A binder for this site on the AA1-like domain-containing protein from Penicillium faced a mixed surface. Its strands and loops set greasy side chains, which favor burial, beside acidic residues and exposed backbone groups, which need polar partners once water is displaced. The problem was to cover the first kind without stranding the second.

Target sequence: MKTAVLATSILAAAATALAVPSNYNSKRTDLRPLAILDLAGSTYSQTPPTSQVISLTINDPNTGLPSTTNATDCNAAWSFGEPGSEKFPCDDPSYTISFPDGLFNLENFTLEVTRADGAQSGTAQVSGVDWGCAKHDGYPEETCGWVGVLQVPLH

The starting design was a 67-residue minibinder with two helices joined by a loop: QDAEPEIIRKWKEFQQLEYEAMKELAKTGIGTPEEVVEIMKEIRKANEGIREELRREYLRAQAERER

Folding the sequences together gives this model.
Amino acid sequence: MKTAVLATSILAAAATALAVPSNYNSKRTDLRPLAILDLAGSTYSQTPPTSQVISLTINDPNTGLPSTTNATDCNAAWSFGEPGSEKFPCDDPSYTISFPDGLFNLENFTLEVTRADGAQSGTAQVSGVDWGCAKHDGYPEETCGWVGVLQVPLH
Amino acid sequence: QDAEPEIIRKWKEFQQLEYEAMKELAKTGIGTPEEVVEIMKEIRKANEGIREELRREYLRAQAERER
């Protein structure tokens, strides 16, 4: 019974596993929110050029991978004012972050996240009691950090 | 349920660690955006174990509170 059926089974399984999930856009309505962890921001204005940095980790429950392996780190940095319309790729470049309403002050801004090369996106407001900010007398002049997980619904 | 206050405290301790590292960057002179990003990556990589533990604890606590 366990004879030379091995090659046929392997080929069929491999072909099936590679093709099927990407053809069904109807599953977009079942997407879980992205979980943003380790969201932090800093302003460095005393030393020219003035710089701002936003760093975060995206945990994507939609990949089917365990939470310890479904994460990518994202970093956005710019000089002089705000990031403009630029999208910043994450370490996994199928994800990006951006700031659609600008980032006029570090204490209150809109974060946009995309996945699947821009096929889905979502926004979240970064402000309020969970966005802990402190101003300093030295460099960096301001630092902020999100306490806990920021959920970003997708559409 | 009681994990949230301790998780918040540990999170703030990590944020303080990031601040102290950024202060050390200032002692070395002008930080370009790229240099700042590289420092943040090194801090987070060095603390990946703690970061993963805090993430797991927080997600578990949220799941227990969900109705």

All structures and effects described here came from computed models, and none was measured. Each mutant was made from the best design so far, called the parent, and compared with it.

## Mutant 1: V37T+K41Y

The V37T+K41Y mutant was predicted to bind less avidly than the parent. The binder's Val37 and Lys41, a turn apart on helix 2, had both rested against target Asn75. Threonine added a hydroxyl and tyrosine replaced a flexible cation with a ring, but the mutant could not be placed reliably, so neither could be singled out. The parent was retained.

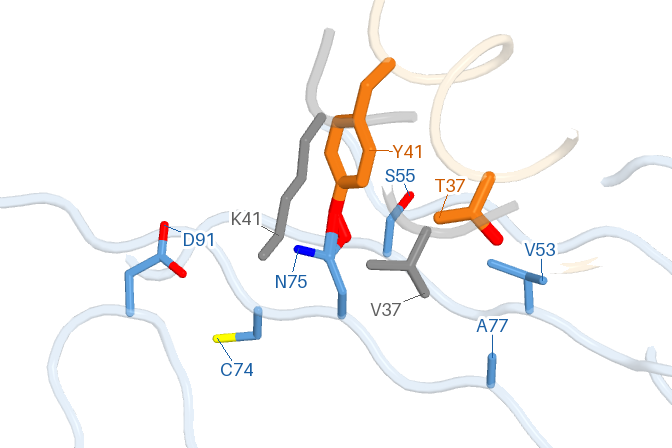
V37T+K41Y near target Asn75 and Asp91, with old side chains in gray, new ones in orange and target residues in blue. Throughout, dashed lines are the polar contacts of just the one model drawn; a bond that most other predictions lack is treated as absent in the text.

## Mutant 2: I8R

With I8R, the modelled bond with the target was about as strong as in the parent. On helix 1, the binder's Ile8 had leaned on target Val147. Arginine kept that contact and added a salt bridge to target Asp130. An exposed ion pair often gains little over hydration, which may explain the tie. Ile8 stayed.

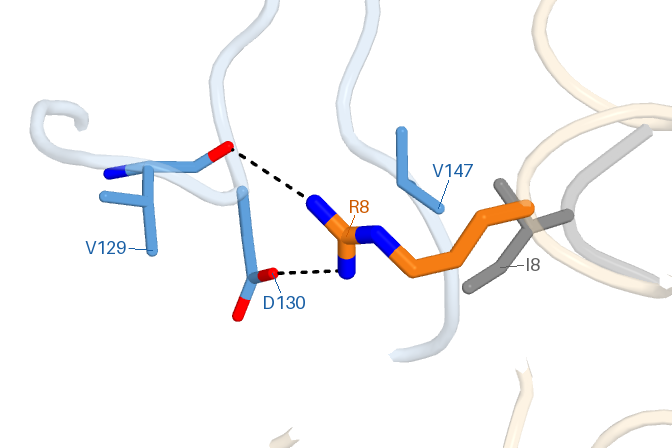
I8R beside target Val129, Asp130 and Val147.

## Mutant 3: I30V+L59I

In the I30V+L59I mutant, the predicted interaction was preserved. Neither isoleucine nor valine at binder loop position 30 held a lasting contact. On helix 2, Ile59 reached target Leu37 and Ser67, where Leu59 had made no regular contact. The extra packing brought no net benefit, and the pair was dropped.

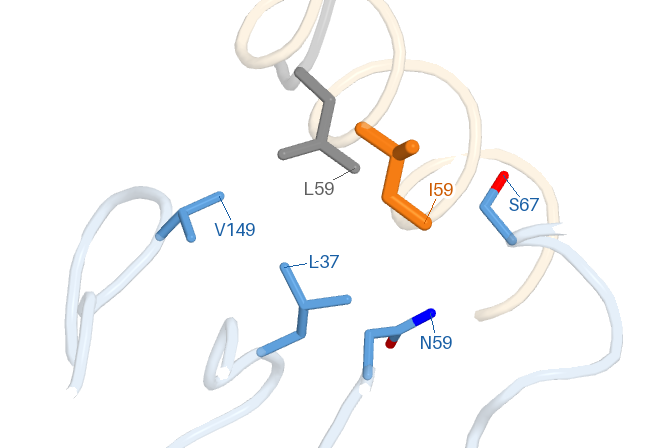
L59I with target Leu37, Asn59, Ser67 and Val149.

## Mutant 4: I30L

Computationally, the binder carrying I30L bound comparably to the parent. The binder's Ile30 had no persistent partner, so swapping it for an isomer plausibly put little at stake, although the mutant's placement was too uncertain to confirm this. The parent stood.

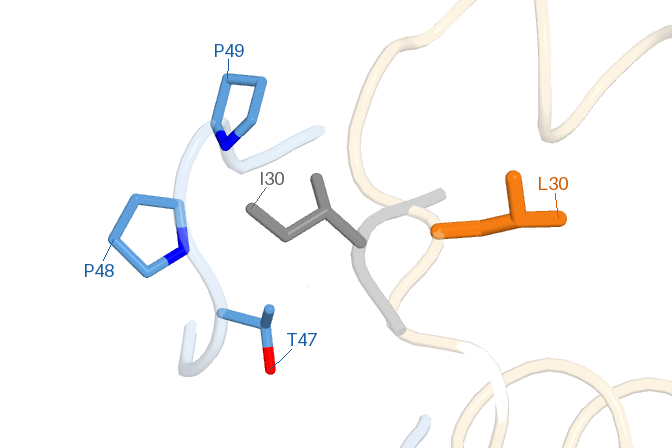
I30L near target Thr47, Pro48 and Pro49.

## Mutant 5: Q15L+L59I

For Q15L+L59I, predicted binding was lower. The binder's Gln15, on helix 1, had lain against target Gly145, and leucine lacks an amide to pair with the backbone there. Because L59I had been tolerated in mutant 3, suspicion fell on Q15L, but it was not tested alone and no dependable pose emerged. Both were discarded.

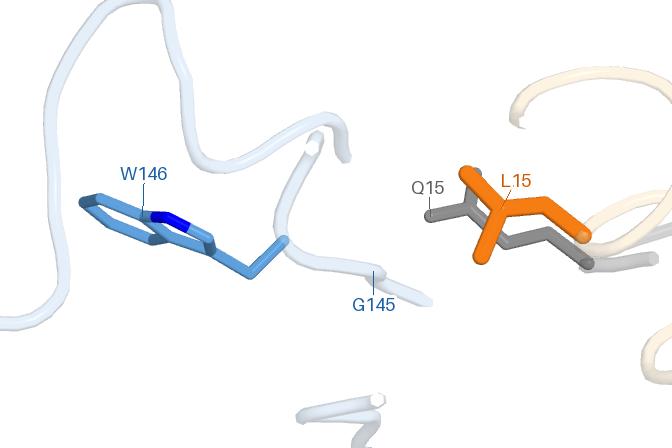
Q15L next to target Gly145 and Trp146.

## Mutant 6: Y19G+R51E

The Y19G+R51E mutant was expected to bind less avidly than the parent. On helix 1, the binder's Tyr19 had covered target His136 and Pro140. On helix 2, its Arg51 had formed salt bridges with target Asp38 and Asp73 and a hydrogen bond to Thr57. Glycine removed the ring and tends to loosen helices, while glutamate brought like charges together. Either could have hurt, and the complex was too uncertain to tell. Neither was kept.

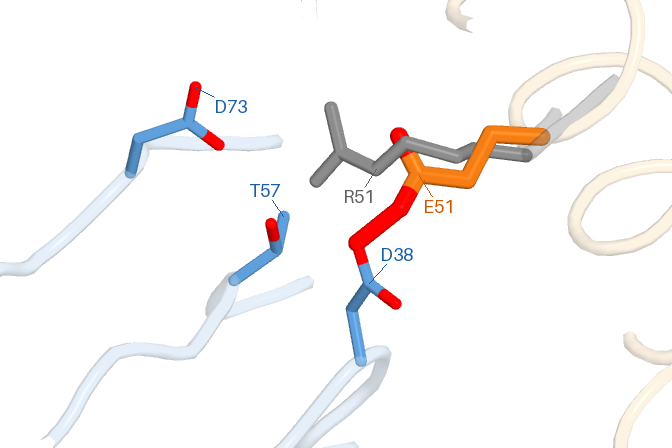
R51E facing target Asp38, Thr57 and Asp73.

## Mutant 7: V36L

With V36L, the modelled bond was much stronger than in the parent. Near the start of helix 2, the binder's Val36 had touched target Tyr44 and Val53. Leucine held only the Tyr44 contact, and binder Tyr58 lost touch with target Val149, so the contacts alone did not explain the gain. Leucine's longer reach may have filled this hydrophobic patch better, and it also suits a helix better than valine does. This mutant became the parent.

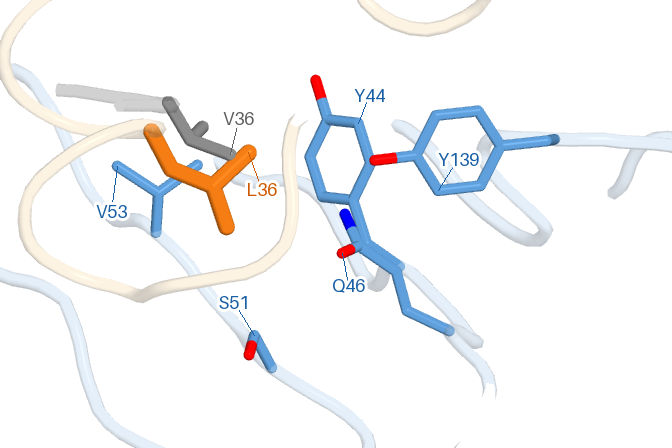
V36L among target Tyr44, Gln46, Ser51, Val53 and Tyr139.

## Mutant 8: K23V+L36N

In the K23V+L36N mutant, the predicted interaction was greatly weakened, and no trustworthy pose was found. The binder's Lys23, on helix 1, had only grazed target Tyr139 and Pro140, whereas its Leu36 sat against target Tyr44. A polar amide on that greasy patch seemed the likelier cause, though the valine could have contributed. The parent was unchanged.

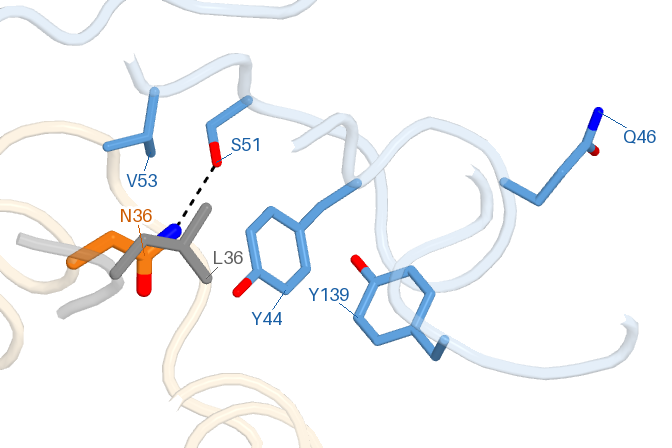
L36N with target Tyr44 and Val53.

## Mutant 9: Q16M

Computationally, the binder carrying Q16M bound unfavorably compared with the parent. Neither side chain at this helix 1 position engaged the target consistently, and binder Tyr58 actually regained target Val149. The contacts left the loss unexplained, and Gln16 remained.

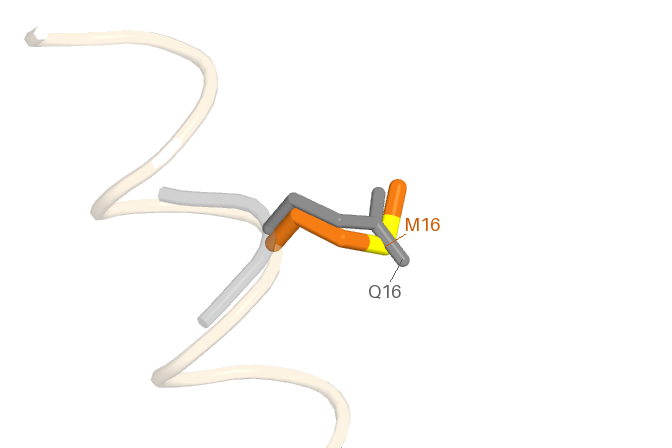
Q16M, with no target residue close enough to be drawn.

## Mutant 10: R51Q

For R51Q, predicted binding was far lower. Glutamine still hydrogen-bonded to target Thr57 and touched Asp38, but the salt bridges to Asp38 and Asp73 were gone. The binder's Arg44 picked up a bridge to Asp38, which did not make up the loss, and some packing slipped at both ends of helix 2. A neutral hydrogen-bond donor was apparently not enough for this acidic pair. Arg51 was kept.

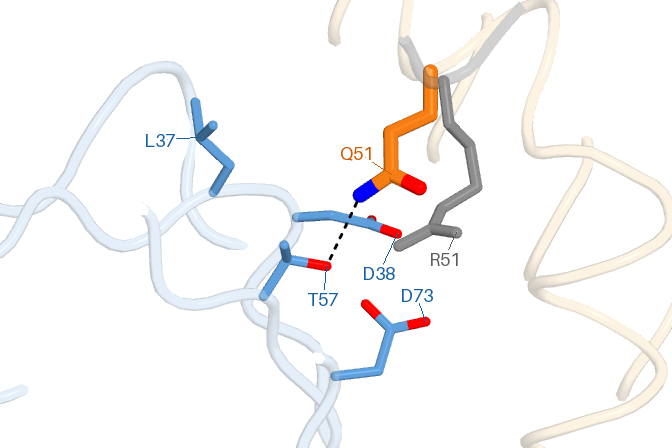
R51Q with target Leu37, Asp38, Thr57 and Asp73.

## Mutant 11: E18L+R51A

The E18L+R51A mutant was predicted to bind far less avidly than the parent. On helix 1, leucine merely brushed target Ala40, as Glu18 had. Ala51 scarcely reached target Asp38 and made none of arginine's polar bonds, while binder Trp11 and Arg44 also let go of Asp38. Losing Arg51 could have accounted for this, given mutant 10, but the share of E18L was unknown. The pair was rejected.

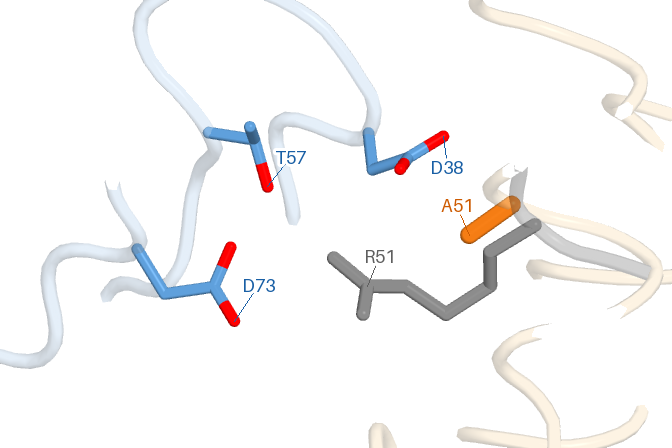
R51A opposite target Asp38, Thr57 and Asp73.

## Mutant 12: R44K

With R44K, the modelled bond was much weaker than in the parent. From the middle of helix 2, the binder's Arg44 had hydrogen-bonded to the backbone of target Asp38 and lain against Asp38 and Ser55. Lysine made only a hydrogen bond to Ser55. Since the charge was unchanged, the reach and flat shape of arginine's guanidinium group probably mattered. Arg44 stayed.

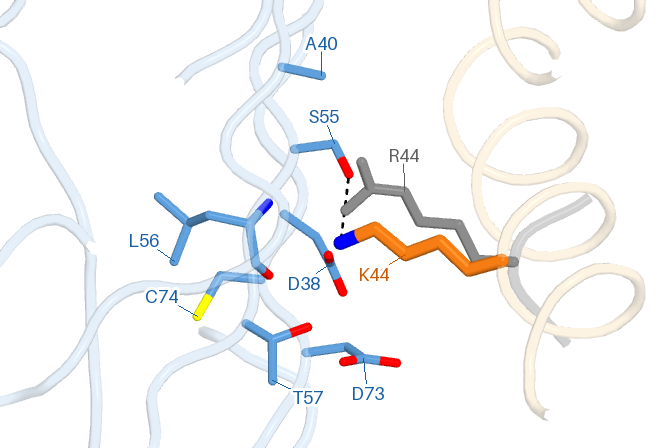
R44K among target Asp38, Ser55, Leu56 and Thr57.

## Mutant 13: A26P+L54I

In the A26P+L54I mutant, the predicted interaction was strengthened. In the binder's loop, Pro26 gave up the contact that alanine had made with target Tyr139, and position 54 on helix 2 had no stable partner before or after. Binder Tyr58 gained target Leu37, while Gln15 left target Gly145. The benefit may have been indirect, through a stiffer loop or altered helix packing, and could not be assigned to either substitution. Both entered the new parent.

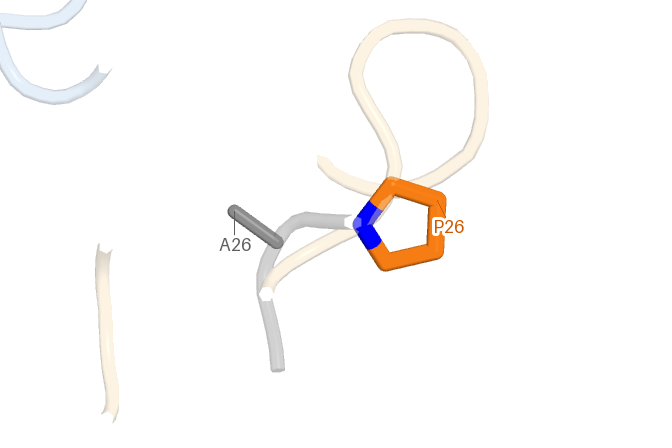
A26P, with the old binder laid onto the new pose and no target residue near enough to be drawn.

## Mutant 14: R51I+L59N

Computationally, the binder carrying R51I+L59N bound very unfavorably compared with the parent. Isoleucine offered no charge to target Asp38 and Asp73, and asparagine replaced a binder leucine that by then rested on target Leu37 and Asn59. Both looked like poor chemical matches, but without a credible pose their effects could not be separated. Neither was carried forward.

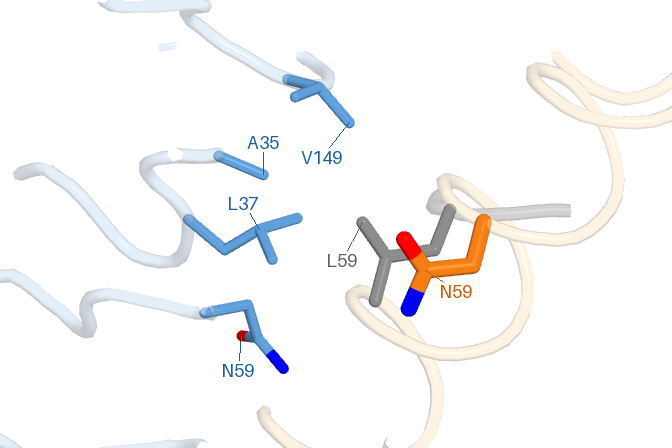
L59N near target Ala35, Leu37, Asn59 and Val149, with the mutant laid onto the earlier design's pose.

## Mutant 15: R51Q

For R51Q, now made in the parent carrying A26P+L54I, predicted binding was again far lower. This time the binder found no well-defined position on the target. The repeat supported the inference that target Asp38 and Asp73 needed a positive partner, and Arg51 was retained.

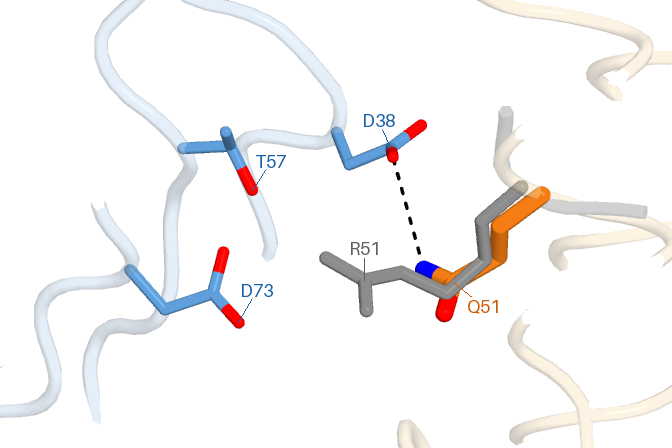
R51Q beside target Asp38, Thr57 and Asp73.

## Mutant 16: R55L

The R55L mutant was expected to bind much less avidly than the parent. A helical turn beyond Arg51, the binder's Arg55 had stretched across target Leu37, Asp38 and Thr57, forming a salt bridge with Asp38. Leucine touched target Leu37 and Asn59 but could make no polar bond through its side chain. The position seemed to need both a greasy stem and a polar tip, so Arg55 stayed.

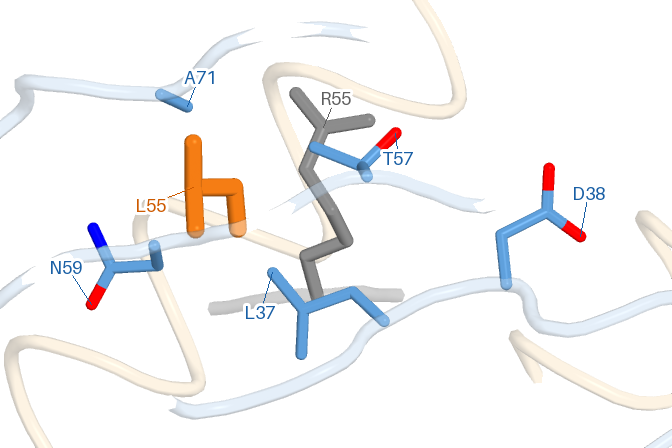
R55L with target Leu37, Asp38, Thr57, Asn59 and Ala71.

## Mutant 17: W11N

With W11N, the modelled bond was stronger than in the parent. On helix 1, the binder's Trp11 had pressed against target Asp38, Trp146 and Val147 and hydrogen-bonded to the Trp146 backbone. Asparagine kept the Val147 contact and hydrogen-bonded to the backbone of Val147 and Gly148. Binder Ile7, Phe14 and Gln15 gained contacts with target Val149, Asp38 and Gly145, respectively, although binder Arg55 lost its bridge to Asp38. The small amide probably satisfied the exposed backbone while letting the helix settle closer. W11N was adopted.

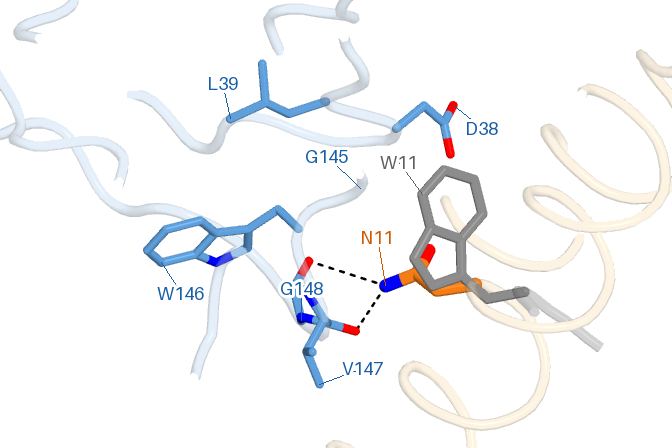
W11N near target Asp38, Trp146, Val147 and Gly148.

## What the target favored

The best design carried W11N+A26P+V36L+L54I and was predicted to bind far better than the start, with a confidently modelled interface.

Final sequence: QDAEPEIIRKNKEFQQLEYEAMKELPKTGIGTPEELVEIMKEIRKANEGIREEIRREYLRAQAERER

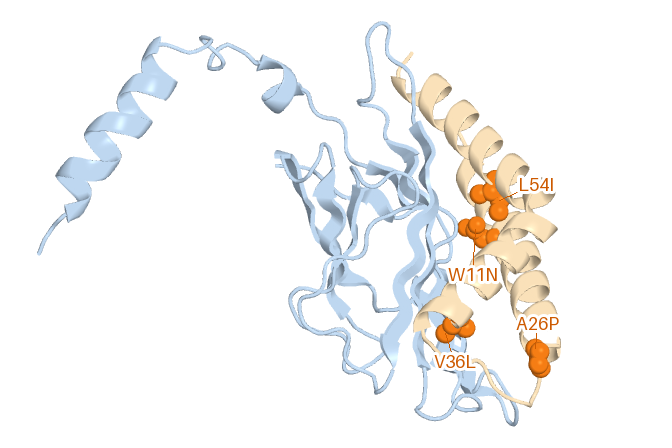
The final complex, with the target in pale blue, the binder in pale orange and side chains that differ from the start as orange spheres.

The predictions favored arginines along helix 2 facing the target's polar center. Binder Arg51 paired with target Asp38 and Asp73, and Arg44 bonded to the Asp38 backbone. Arg55 finally lay on target Leu37 and Ala71 and hydrogen-bonded to Asn59 and Thr69, so its value seemed broader than one salt bridge.

Around that center, the models preferred leucine at binder position 36, by the patch formed by target Tyr44 and Val53, and a small amide at position 11, against the backbone of target Val147 and Gly148. Binder Tyr19, on target His136 and Pro140, and Tyr58, on target Ala35, Leu37 and Val149, supplied aromatic packing, though neither was tested alone. Pro26 and Ile54 were supported only as a pair.

The predictions argued against removing the charge at binder position 51, using lysine at 44 or leucine at 55 and, less certainly, placing a polar side chain at 36. They also gave no reason to pursue extra contacts for their own sake, since those gained at binder positions 8 and 59 left computed binding about where it had been.